Student: The target is bacterial D-aminoacyl-tRNA deacylase: MRAVVQRVSSASVRVDGEVVGAFDGPGLVVLVGITHTDSADDAAALATKIWNLRILRDERSAADVDAPLLVISQFTLYADVRKGRRPSWGDAAPGPVSEPLYEEFCRVLRELGATVERGRFGADMAVDLVNDGPVTLVLDSGELTRRDTVRLG
The starting minibinder is: SSEEEEKYREALRETLAAEAAFIRKPKFRAKMKKYMGYTDKEIDEIVAEIENPKDPAETAENGIALILHVAGAAGARLRIRISKYGRLTIS

Backbone model:
């Protein structure tokens, strides 16, 4: 399970012109991608890591300051389309497999105490955000399972 | 099905095309130079990789992260559009 994590000062998501999730103030936008080999353990590990990352002001985590998260499912993070290769979805999970794991990721965050805003899985979405500094991370649960690895921007 | 698989493949190609187009915008190129210290040569190399990626999914992910990171340094507001099949565009 992979995520792109962006520090923001506000965020919202619209589906069919309607806001379905939003927050004002310091928080995180999380673009999460799921592969067919992911498990509930991958979701829990990645959610726990993101919740405790000290990437907010004064090296505080979302947990330290009760920062909200906007969590968006994004499949193209795992799609493989190389020159001279036939693309396959062997790495990217189909909607019926990925939706339960997306829900598990969000559920683990909520059990940890997070305010979780989210889009609509499988819908066309418009995400508006205001960046809060050059803080962007790319995380992979496979690396967290074997070794703790954090990229700080 | 193979029809749905083609829609996901097309969404990835469109995402890469959109990232390359966004990075080519004169205003964004100027932000890369001003806030991140990129040279014109480095920017051209990034665009070339996005246009001919060895690993399209990894390159698309890195391109999204780069755009967000540069926009963050500039304090810019962004809109991200995500389609049903995961086509991602930034404006």
């Amino acid at each position: 399970m992979r995520a792109v994590v962006q520090r923001v000062s506000s965020a919202s998501v619209r589906v069919d012109g309607e806001v379905v999730g939003a927050f004002d103030g310091p928080g995180l936008v999380v673009l999460v991608g799921i592969t067919h080999t992911d498990s509930a353990d991958d979701a829990a590990a990645l959610a726990t890591k993101i919740w405790n990352l000290r990437i907010l002001r004064d090296e505080r985590s979302a947990a330290d300051v009760d920062a909200p998260l906007l969590v968006i499912s994004q499949f193209t993070l795992y799609a493989d389309v190389r020159k001279g290769r036939r693309p396959s979805w062997g790495d990217a999970a189909p909607g019926p497999v990925s939706e339960p794991l997306y829900e598990e990721f969000c559920r683990v965050l909520r059990e940890l105490g997070a305010t979780v805003e989210r889009g609509r899985f499988g819908a066309d979405m418009a995400v508006d955000l205001v960046n809060d500094g050059p803080v962007t991370l790319v995380l992979d649960s496979g690396e967290l399972t074997r070794r703790d690895t954090v990229r700080l921007g | 099905s193979s029809e749905e698989e083609e829609k996901y493949r097309e969404a990835l190609r469109e995402t890469l095309a959109a990232e390359a187009a966004f990075i080519r915008k004169p205003k964004f190129r100027a932000k890369m130079k001003k806030y991140m210290g990129y040279t014109d040569k480095e920017i051209d190399e990034i665009v070339a990789e996005i246009e001919n990626p060895k690993d399209p999914a990894e390159t698309a992910e890195n391109g999204i992260a780069l755009i967000l990171h540069v926009a963050g340094a500039a304090g810019a507001r962004l809109r991200i559009r995500i389609s049903k099949y995961g086509r991602l565009t930034i404006s």

Tutor: Every structure and outcome here reflects how a prediction model sees the interface, and none comes from an experiment.

Student: What does Glu5→Gln + Gly72→Asp do in the first round?

Tutor: The pair is predicted to be neutral, so we keep the starting design. Binder Asp72, in helix 4, adds hydrogen bonds to target Gln6 and the backbone of Gly133 and Val135. However, position 5 in helix 1 leaves target Trp89, and the pose shifts, loosening contact with target Leu77 and Pro134. Gains and losses may cancel.

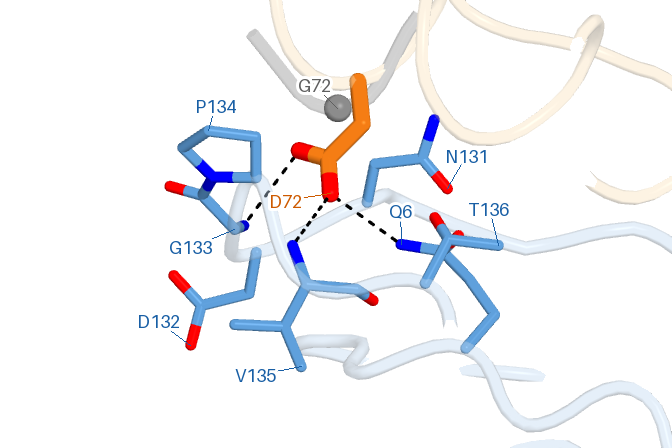
Gly72→Asp near target Gln6 and Asn131 through Thr136, with the old side chain gray, the new one orange and target residues blue. These views use one predicted model apiece and draw its polar contacts as dashes; the text goes by what most predictions agree on, which may be fewer bonds.

Student: What about Ala65→Met + Leu78→Glu?

Tutor: That is expected to reduce affinity greatly, and we discard it. Met65 in helix 4 reaches target Val4, Val138 and Val150. Glu78 in strand 1 keeps its backbone pairing with target Leu129 and adds a hydrogen bond to Asn131, but binder His69 loses target Pro134. Crowding by methionine or a charge beside hydrophobic Leu129 could be responsible.

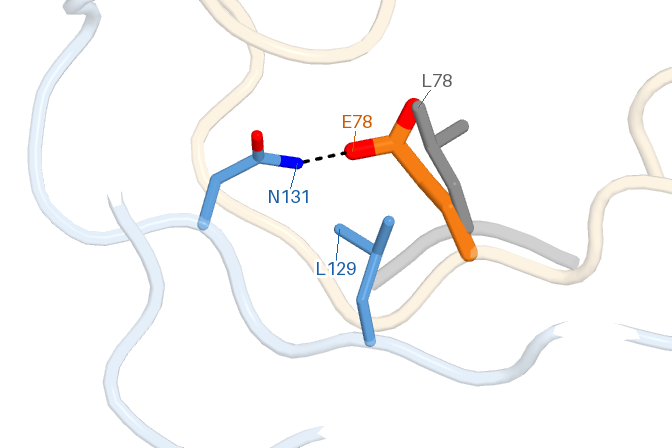
Leu78→Glu with target Leu129 and Asn131.

Student: And Ile23→Met + Ala57→Pro?

Tutor: This ranks far worse and is dropped. Binder position 23 has no steady target contact either way, while Pro57 loses alanine's faint contact with the target's Thr76–Asp80 stretch. The pose moves, separating binder Glu61 from target Leu77 and binder Gly86 from target Thr76. Proline may distort helix 4, though the substitutions are not separated.

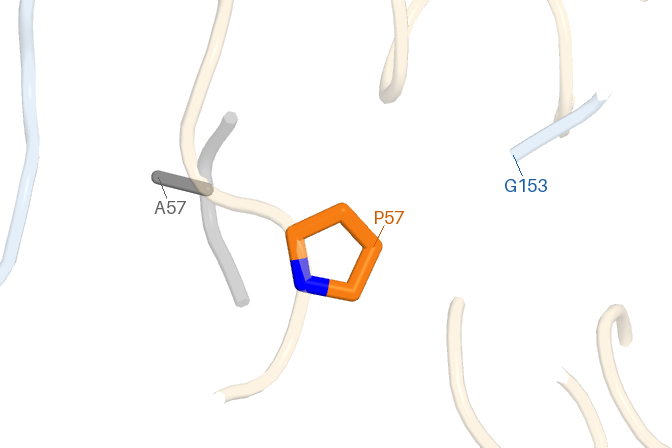
Ala57→Pro with target Gly153, the old binder laid onto the new pose.

Student: How does Leu78→Val fare alone?

Tutor: It is expected to enhance affinity and becomes the working design. Valine keeps both the backbone pairing and the packing against target Leu129, while binder His69 loses a hydrogen bond to target Pro134. The contacts don't explain the gain, but a smaller side chain that favors strands may fit this paired segment better.

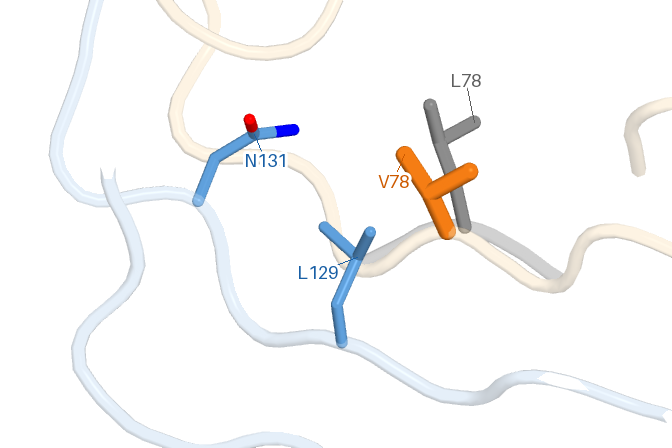
Leu78→Val beside target Leu129 and Asn131.

Student: What happens with Ile82→Gln + Ser83→Tyr?

Tutor: The variant is predicted to bind much more weakly, so both are rejected. In strand 1, Gln82 still pairs with the backbone of target Met125 and adds hydrogen bonds to Ser73 and Gln74, but loses isoleucine's packing against Met125. Tyr83 leans on target Asp124. Perhaps the new polar contacts cannot repay the lost hydrophobic one, although tyrosine could also contribute.

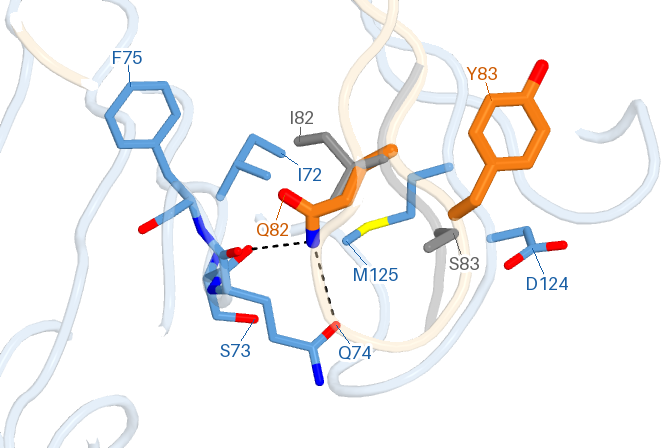
Ile82→Gln + Ser83→Tyr with target Ile72 through Phe75, Asp124 and Met125.

Student: Suppose we take Val78→Ser + Arg81→Thr.

Tutor: That ranks better, and both enter the working design. Ser78 preserves the contacts with target Leu129 and adds a hydrogen bond to Asn131. Binder position 81 only grazes target Met125, before and after. A small polar side chain plausibly suits 78, but Glu78 also bonded to Asn131 in a poor variant, so that bond guarantees nothing. Thr81 may share the credit.

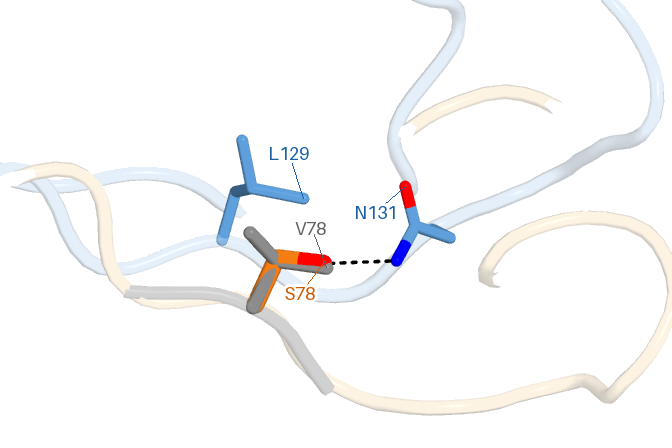
Val78→Ser next to target Leu129 and Asn131.

Student: What comes of Pro56→Thr + Gly63→Asp?

Tutor: The binder is far less likely to bind, by the model, and we leave both out. Previously, binder Pro56 rested against target Val81, and binder Gly63 brushed target Leu152. The variant cannot be placed reliably, so its contacts are unknown. Both substitutions lie in helix 4, and either might disturb how it sits.

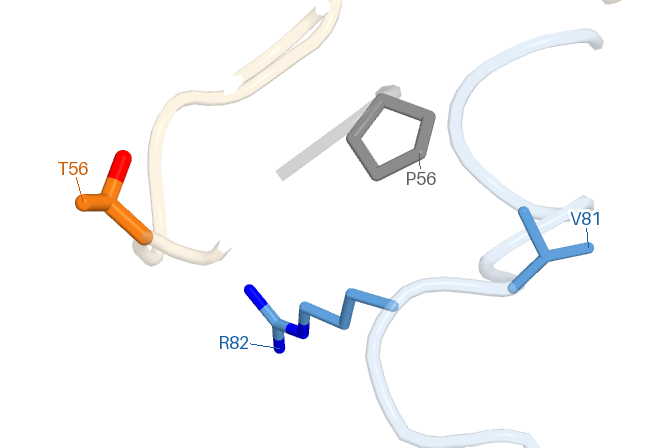
Pro56→Thr near target Val81 and Arg82, the variant laid onto the earlier design's pose.

Student: And Glu61→Met + Ser83→Asn?

Tutor: These are predicted to be beneficial, and both are carried forward. Binder Glu61 formed a salt bridge with target Arg2 and touched Val4 and Val138. Met61 gives up the bridge and lies against target Arg2, Val4 and Leu77. This largely hydrophobic patch may prefer an uncharged chain. Binder position 83 stays at the fringe of target Ala123 and Asp124, though its contribution cannot be excluded.

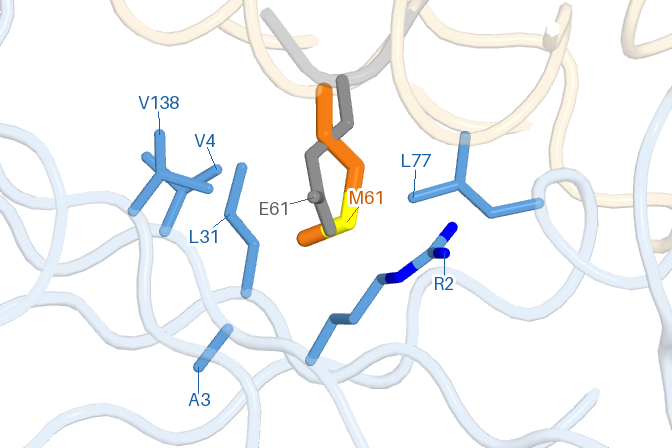
Glu61→Met among target Arg2, Ala3, Val4, Leu31, Leu77 and Val138.

Student: What about Met61→Glu + Ser78→Leu, restoring the original residues there?

Tutor: Affinity is expected to fall sharply, so Met61 and Ser78 stay. Glu61 regains the salt bridge to target Arg2 but loses Leu77, and Leu78 loses the hydrogen bond to target Asn131. Since binder Thr81 and Asn83 are still present, positions 61 and 78 evidently matter jointly, though their shares are unknown.

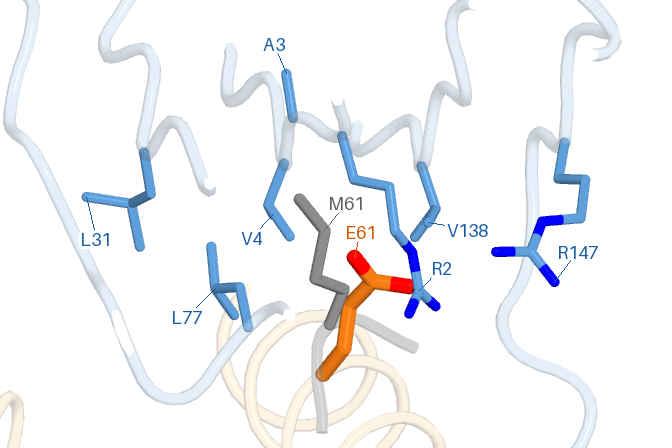
Met61→Glu with target Arg2, Ala3, Val4, Leu31, Leu77, Val138 and Arg147.

Student: How does Ile80→Arg do?

Tutor: It is predicted to be strongly deleterious and is not kept. Arg80 retains strand 1's backbone pairing with target Val127, lies against that residue and hydrogen-bonds to Gln6. Yet the pose shifts, breaking hydrogen bonds from binder Ser78 to target Asn131 and binder Gly86 to target Thr76. A long, charged side chain probably fits poorly in these hydrophobic surroundings.

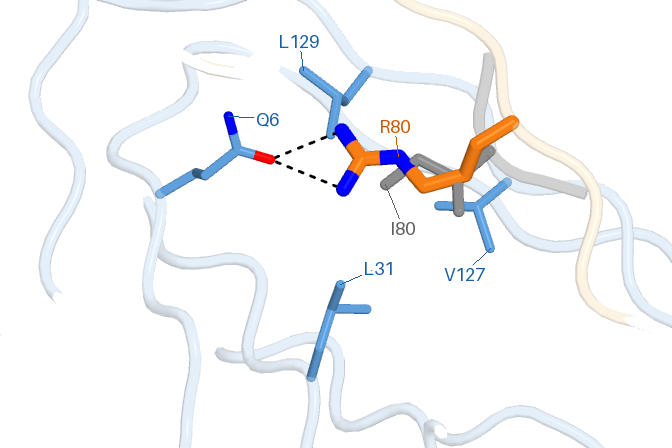
Ile80→Arg with target Gln6, Leu31, Val127 and Leu129.

Student: And Pro56→Asp + Ile80→Asp?

Tutor: They rank far worse, leaving the working design unchanged. Binder Pro56 had been touching target Trp89, and Ile80 pairing with target Val127, but now no dependable arrangement emerges. This is consistent with position 80 disliking charge of either sign. Losing proline could also hurt, although it is never replaced alone.

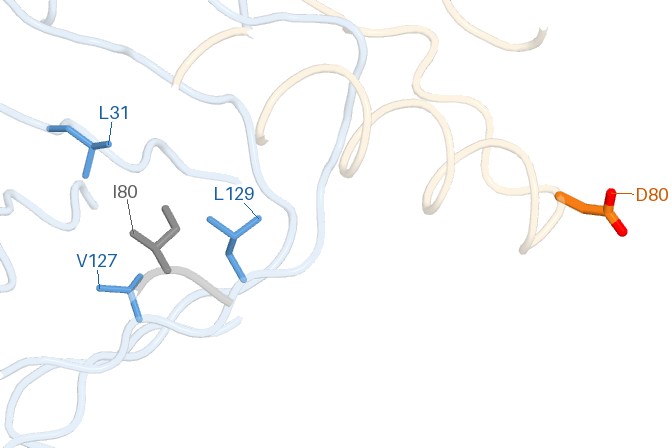
Ile80→Asp near target Leu31, Val127 and Leu129, the variant laid onto the earlier design's pose.

Student: What does Ala73→Phe change?

Tutor: Predicted binding stays about the same, so alanine remains. Either side chain at this helix 4 position rests against target Pro134. Backbone hydrogen bonds appear from binder Leu68 to target Gln6 and binder Gly72 to target Gly133, without evident benefit. The site seems to have room for a ring but little use for it.

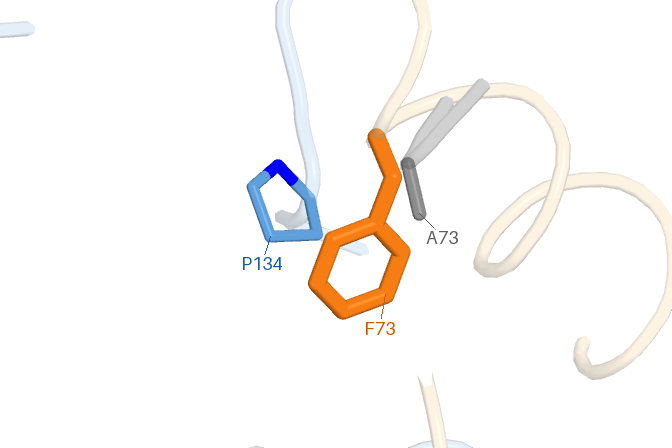
Ala73→Phe beside target Pro134.

Student: What about His69→Phe + Gly86→Asn?

Tutor: This design is predicted to bind more weakly and is set aside. Phe69 keeps histidine's contacts with target Pro134 and Thr136. In strand 2, Asn86 presses against target Gln74, Phe75 and Thr76 and bonds to the Phe75 backbone, but loses glycine's backbone hydrogen bond to Thr76. Glycine may allow a closer approach, though Phe69 could share the blame.

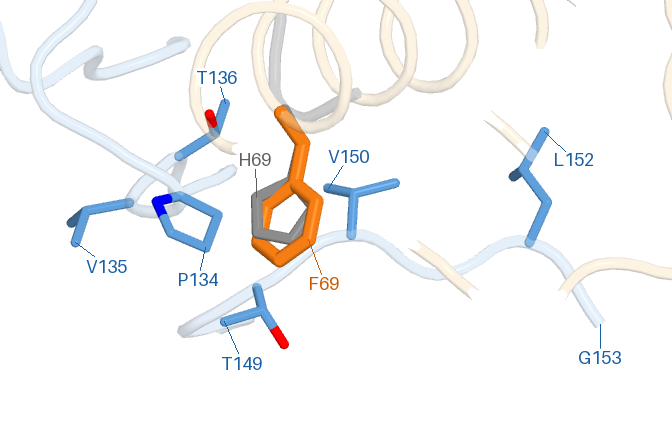
His69→Phe with target Pro134, Val135, Thr136, Thr149, Val150, Leu152 and Gly153.

Student: And Asp55→Ser + Ala73→Asp?

Tutor: The ranking hardly moves, and neither is adopted. Binder loop residue 55, formerly just within reach of target Arg2, now hydrogen-bonds to target Asp80, and binder Glu58 forms a salt bridge with Arg2. Asp73 only skims target Pro134, where alanine made firmer contact. Position 73 again looks tolerant, unless opposing effects cancel.

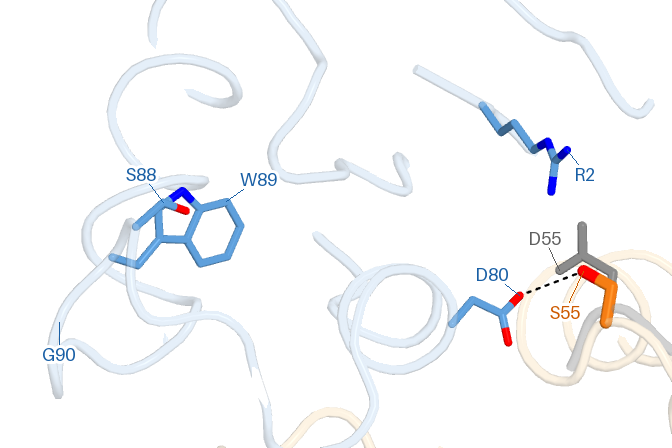
Asp55→Ser with target Arg2, Asp80, Ser88, Trp89 and Gly90.

Student: How about Thr15→Arg?

Tutor: It is expected to reduce affinity severely, so threonine stays. In helix 1, Thr15 only lightly contacts target Thr76, whereas Arg15 hydrogen-bonds to it. That contact doesn't explain the loss. Possibly arginine's bulk or charge is costly where helix 1 and strand 2 both meet Thr76.

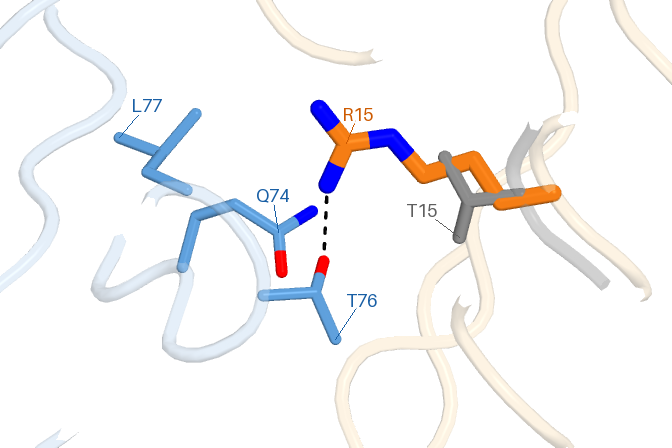
Thr15→Arg with target Gln74, Thr76 and Leu77.

Student: Which design is best overall?

Tutor: The one carrying Glu61→Met + Leu78→Ser + Arg81→Thr + Ser83→Asn ranks far better than the start, with a confidently predicted interface: SSEEEEKYREALRETLAAEAAFIRKPKFRAKMKKYMGYTDKEIDEIVAEIENPKDPAETAMNGIALILHVAGAAGARSRITINKYGRLTIS

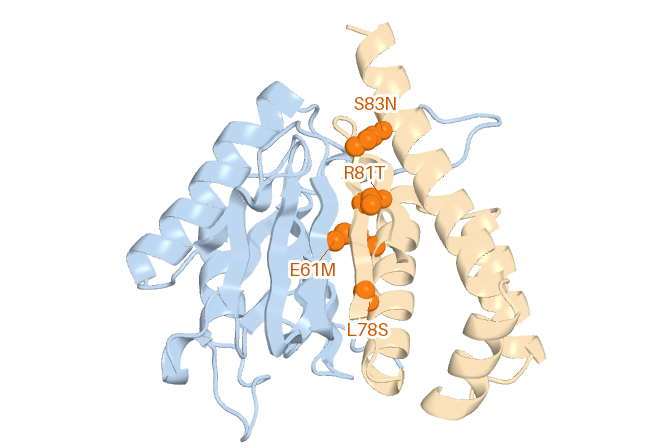
The whole final complex, with the target pale blue, the binder pale orange and side chains that differ from the start as orange spheres.

Student: So what does this target want from a binder?

Tutor: The predictions favor a strand paired along the target's own, with binder residues 76, 78, 80 and 82 hydrogen-bonding to the backbone of target Asn131, Leu129, Val127 and Met125, and binder Arg79 forming a salt bridge with target Asp128. They favor a small residue at 78, such as serine or valine, and retaining hydrophobic isoleucine at 80 and probably 82.

In helix 4, they favor uncharged Met61 against target Arg2, Val4 and Leu77, while binder Leu68 meets target Gln6 and binder His69 meets target Pro134 and Thr136. Binder Tyr8, Leu12 and Pro56 cover target Phe75, Thr76 and Trp89, and Gly86 lies close to target Gln74 and Thr76. Position 73 appears permissive.

The clearest things they disfavor are arginine at 15 and 80. Paired substitutions also suggest avoiding aspartate at 80, glutamate at 78, proline at 57, and replacing Pro56 or Gly86. Added hydrogen bonds often bring no predicted gain, so the size and character of a side chain appear to matter more.